Scientist: The target is the heme-degrading monooxygenase HmoA from Actinomycetes: MILEVALIDIRPGEEEAFAAAYRKAHPIVRGTPGFRSIRMTRGVESPSRFVLLVEWDSVEAHLENFRASERFNEWRGLIGQYFAGPPLVEHFTDVPTDA

The starting nanobody is: EVQVVESGGGLVQPGGSLRLSCAASGFSLSDLLNAIAWYRQAPGNQHERVAIIFGSGRTKYPDSVKGRFTISRDNAKNTGYLQMNSLKSEDTAVYYCARLRFELRSDRSYIYWGQGTQVTVSS

Where do they meet?

Colleague: The structures are all modeled, so every binding effect is a prediction rather than a measurement. Numbering runs sequentially along each chain, without an antibody scheme. The target offers a helical surface, including L63, E64, R67, A68 and R76, beside a loop and strand running from P86 to E90. The binder's CDR2 sits near target E64, while CDR3 reaches across R67 to the strand.

Scientist: Binder R108, in CDR3, rests against target P86 and hydrogen-bonds to R67 through its backbone. Does R108E improve binding?

Colleague: No, predicted binding goes down. The candidate has no reliable placement, but glutamate may cover P86 less well than the longer arginine.

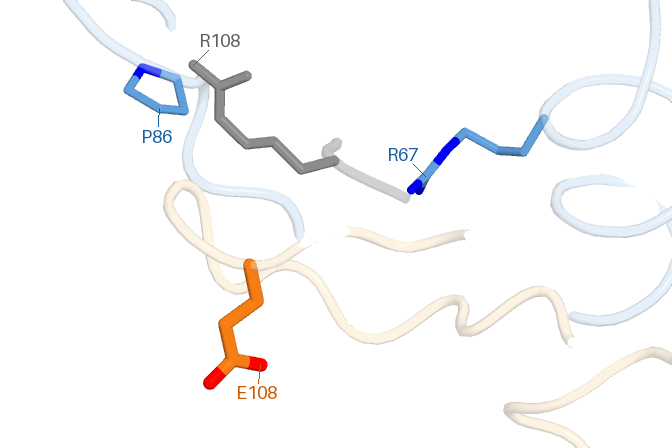
R108E overlaid on the earlier pose near target R67 and P86, with the old side chain gray, the new one orange and target residues blue. These views use one predicted model apiece and draw its polar contacts as dashes; the discussion ignores those that don't recur across predictions.

Scientist: Next door, binder S109 hydrogen-bonds to target R67. How would S109P fare?

Colleague: Likely far worse than the start, with no clear bound arrangement. Proline removes the hydroxyl and constrains the backbone, either of which could disrupt the hold on R67.

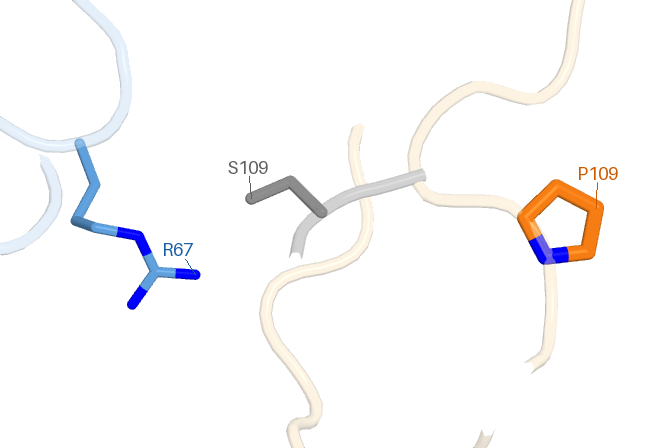
S109P overlaid on the earlier pose, beside target R67.

Scientist: Binder F54, in CDR2, lies against target E64 and A68. How does F54K stack up?

Colleague: Far behind the start in the predictions, and its docking is uncertain. Lysine could in principle pair with E64, but it probably cannot replace a broad ring lying on the helix.

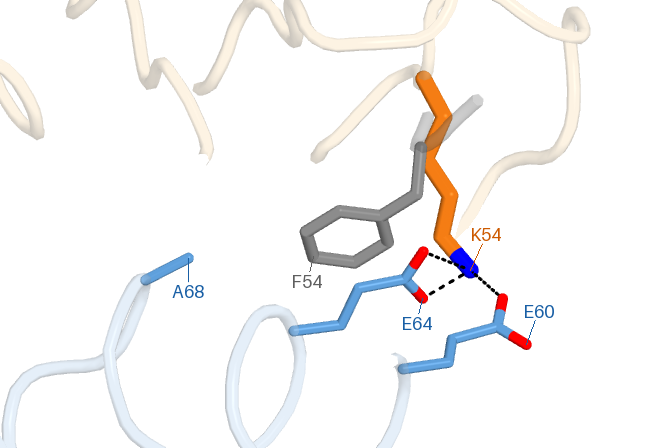
F54K with target E60, E64 and A68.

Scientist: F54Y/D107V changes that ring along with CDR3's D107, which forms a salt bridge with target R76, touches P87 and makes a backbone hydrogen bond to R67. Does this candidate bind more poorly?

Colleague: Yes, it is predicted to be much weaker, with no dependable pose. Valine cannot keep the salt bridge, and tyrosine's hydroxyl may fit badly, but their effects cannot be separated.

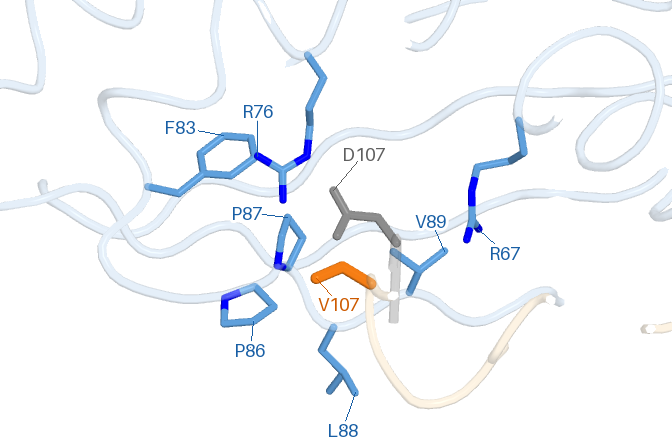
D107V overlaid on the earlier pose, near target R67, R76 and P87.

Scientist: Is R108D/S109Q, at the binder positions contacting target P86 and R67, a gain or a loss?

Colleague: A large predicted loss, with the interface unresolved. An acid at 108 was already unfavorable, so glutamine's share is unclear. The start remains the best design so far.

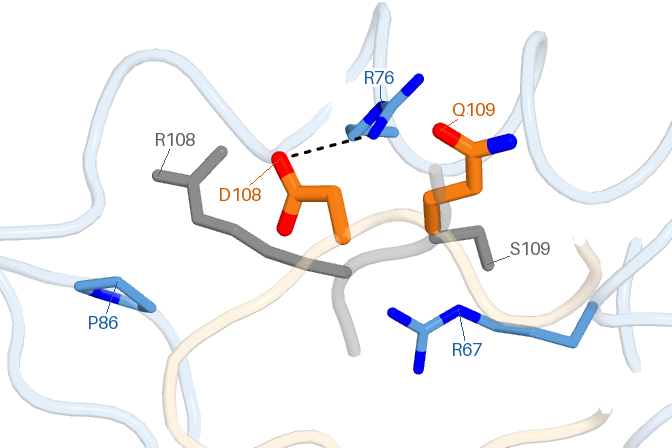
R108D/S109Q with target R67, R76 and P86.

Scientist: F54M keeps a hydrophobic side chain where the binder meets target E64 and A68. Does it bind better?

Colleague: No, computed binding drops sharply, and no trustworthy pose emerges. Taken with lysine, this suggests the position needs phenylalanine's flat shape as well as its hydrophobicity.

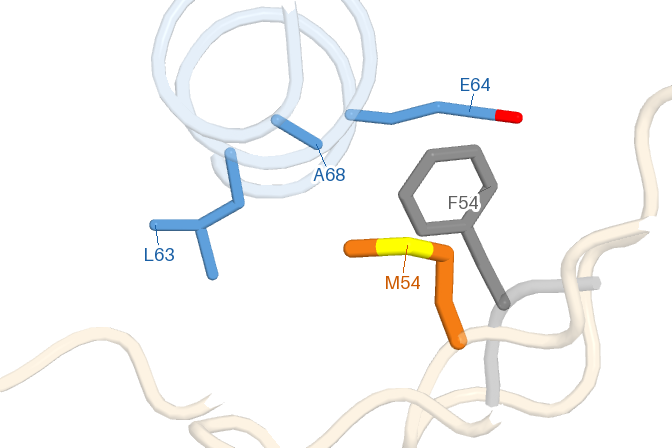
F54M with target L63, E64 and A68.

Scientist: Binder S106, in CDR3, makes a backbone hydrogen bond to target R67. How would the binder fare with S106Y?

Colleague: Likely much worse than the start. Its placement is doubtful, so I can only infer that tyrosine is too bulky for this part of the loop.

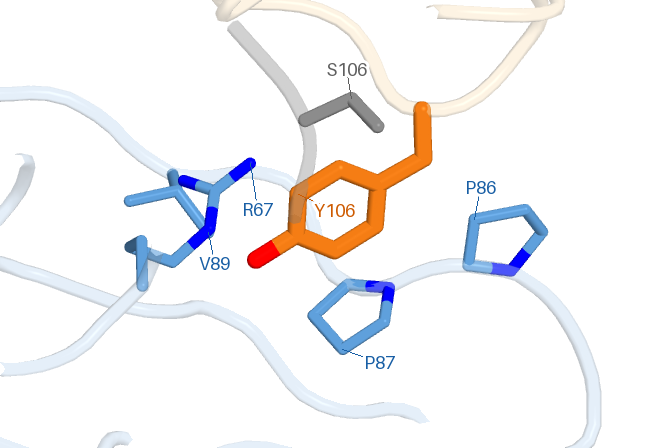
S106Y overlaid on the earlier pose, near target R67, P86, P87 and V89.

Scientist: S109N replaces the binder serine whose side chain bonds to target R67. How does it compare?

Colleague: It comes out ahead in the predictions and is carried forward. N109 hydrogen-bonds to both the side chain and backbone of R67 and touches target F72. The amide's extra bonding capacity probably helps.

Other CDR3 contacts shift too. Binder E103 gains a backbone bond to R67, and binder L104 pairs with target V89. Meanwhile, binder S106 and D107 lose their backbone bonds to R67, and D107 loses its salt bridge.

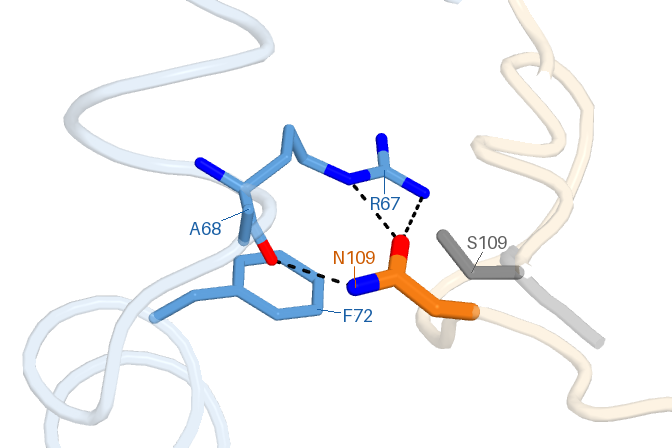
S109N with target R67, A68 and F72.

Scientist: Binder L104 now pairs backbones with target V89 and leans on V89 and H91, while F54 covers E64 and A68. Is F54K/L104F weaker than the best design so far?

Colleague: Yes, far weaker by prediction, without a credible pose. F54K was very costly alone, so this says little about L104F.

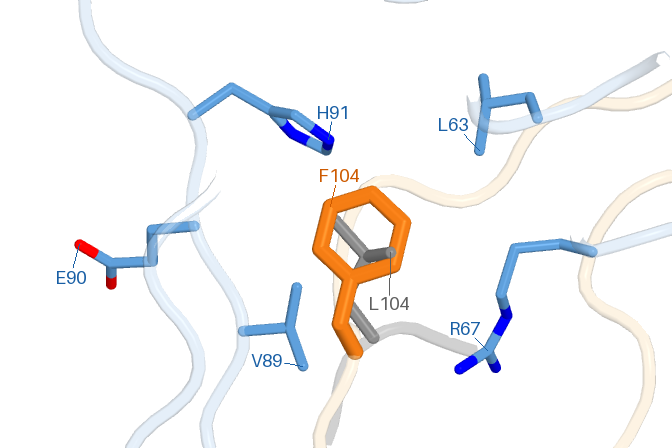
L104F with target L63, R67, V89, E90 and H91.

Scientist: Is L104M alone, at that contact with target V89 and H91, a gain or a loss?

Colleague: Seemingly a wash in the models, so leucine stays. Methionine keeps the backbone bond and packing at V89, which may be enough, although the H91 contact and binder N109's contact with target F72 drop away.

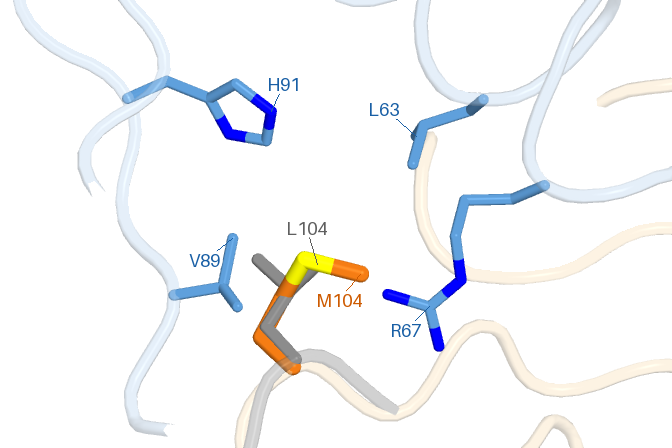
L104M with target L63, R67, V89 and H91.

Scientist: Binder R105, in CDR3, lies on target L88, and F54 on E64 and A68. Does F54E/R105N improve binding?

Colleague: No, expected binding falls steeply, and the contacts cannot be assigned. Glutamate may repel target E64, while asparagine may be too short to cover L88. Either could be responsible.

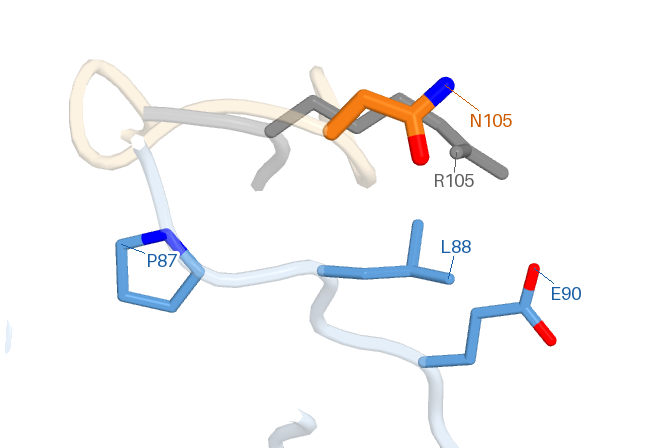
R105N with target P87, L88 and E90.

Scientist: In the best design so far, S106 only grazes target R67, P86 and P87. How would S106I fare?

Colleague: Likely on par, so it is not kept. Isoleucine settles against P86, but binder R105 loses contact with target L88, and binder R108 with target R76. Those changes may cancel out.

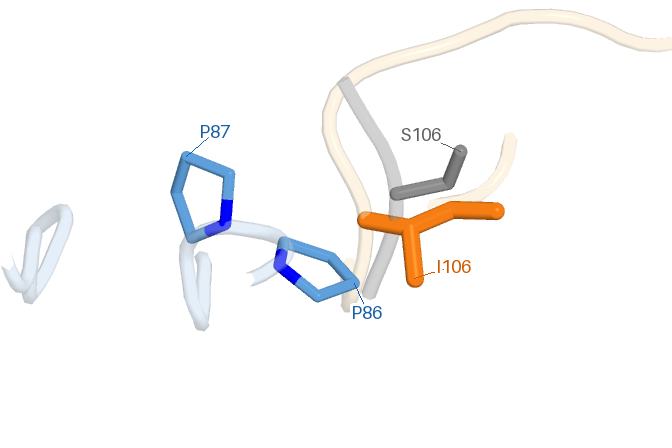
S106I with target P86 and P87.

Scientist: L100F/S106T changes that same serine and CDR3's L100, which has no consistent target contact. How does it stack up?

Colleague: Ahead on predicted binding, and both mutations join S109N. F100 reaches target A68, and T106 makes a backbone bond to R67. Binder R105 takes over the backbone pairing with target V89 from L104 and touches E90. Binder D107 regains its salt bridge with target R76, while E103 releases R67.

The ring may fill a gap while threonine steadies the loop, but neither can be credited alone.

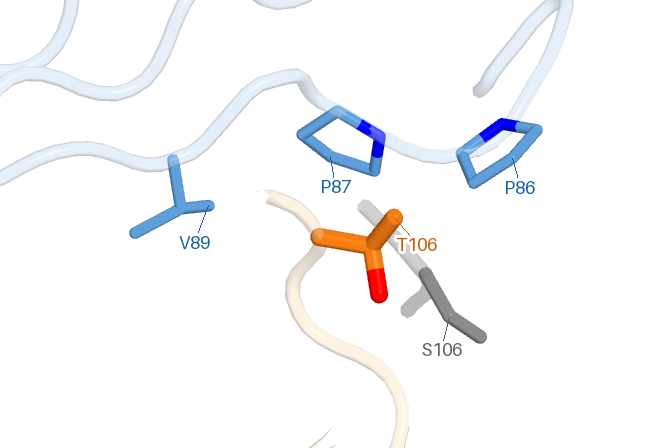
S106T with target P86, P87 and V89.

Scientist: Binder R108 still touches target P86 and bonds to R67 through its backbone. Does R108G bind more poorly?

Colleague: Yes, that is the prediction, so arginine stays. Glycine keeps the backbone bond but loses P86, and a new contact between binder D107 and target F72 apparently does not compensate. As with the acids, losing the long side chain probably matters.

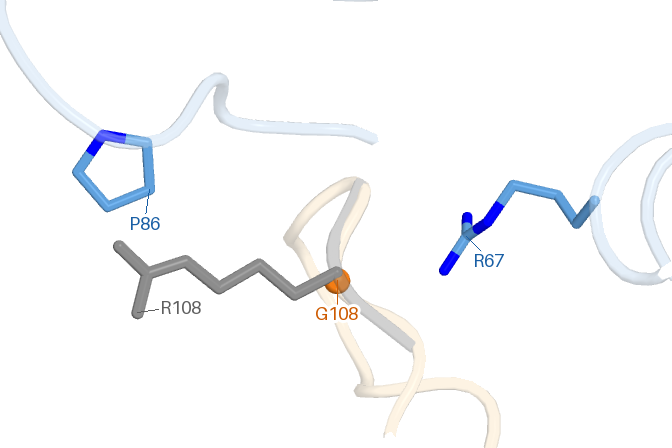
R108G with target R67 and P86.

Scientist: Binder L32, in CDR1, just brushes target E60 and L63. Is L32Y a gain or a loss?

Colleague: A predicted gain, and it is kept. Tyrosine rests on L63, so its longer reach seems to turn a marginal contact into useful hydrophobic packing.

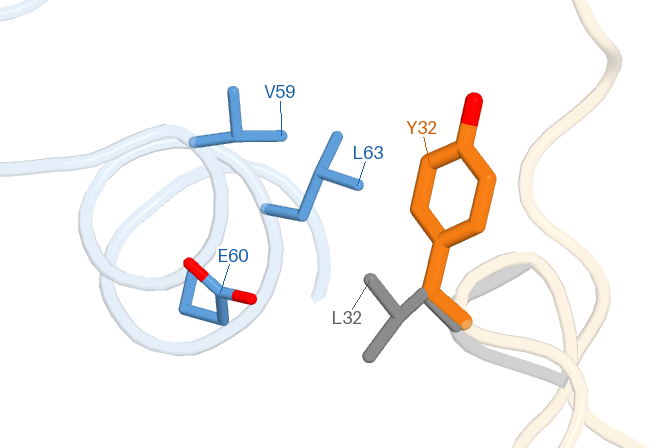
L32Y with target V59, E60 and L63.

Scientist: Binder F100 sits against target A68. Does F100H bind better?

Colleague: No, modeled binding is far worse, and phenylalanine stays. Histidine makes no lasting target contact, although binder K60 gains a bond to the backbone of target E64. A smaller, more polar ring probably suits alanine's methyl group poorly.

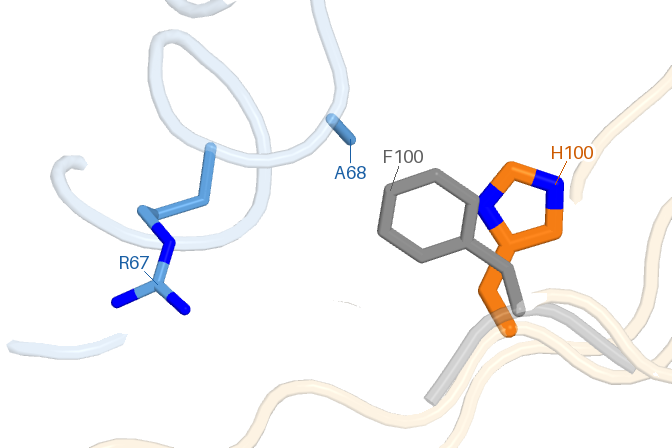
F100H with target R67 and A68.

Scientist: Which design is best overall?

Colleague: The one carrying L32Y/L100F/S106T/S109N, predicted to bind far better than the start, with a confidently modeled interface: EVQVVESGGGLVQPGGSLRLSCAASGFSLSDYLNAIAWYRQAPGNQHERVAIIFGSGRTKYPDSVKGRFTISRDNAKNTGYLQMNSLKSEDTAVYYCARFRFELRTDRNYIYWGQGTQVTVSS

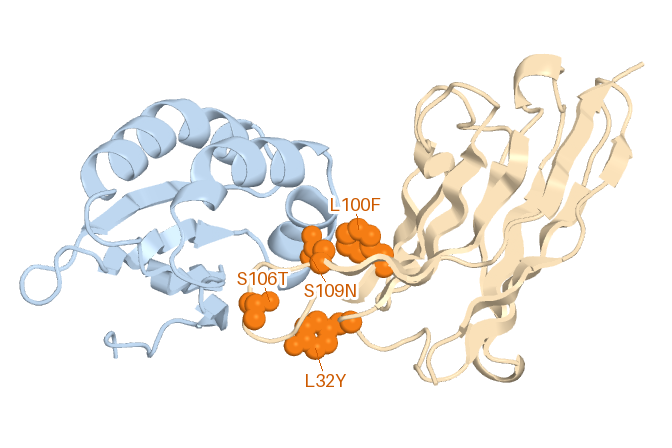
The final complex, with the target pale blue, the binder pale orange and side chains that differ from the start as orange spheres.

Scientist: What does this target want from a binder?

Colleague: The predictions favor aromatic side chains over its helix. Binder Y32, F54, F100 and F102 together cover target L63, E64, R67 and A68. Polar contacts surround them, with binder S56 and R58 engaging E64 and framework R49 bonding to the backbone of A68.

They also favor hydrogen bonds around target R67, from an asparagine at binder 109 and the backbone at 106 and 108. Binder D107 supplies an acid for target R76, R108 lays a long side chain on P86, and R105 pairs with the strand at V89 while forming a salt bridge with E90.

The models tolerate methionine at binder 104 and isoleucine or threonine at 106. They argue against lysine or methionine at 54, histidine at 100, tyrosine at 106, an acid or glycine at 108, and proline at 109.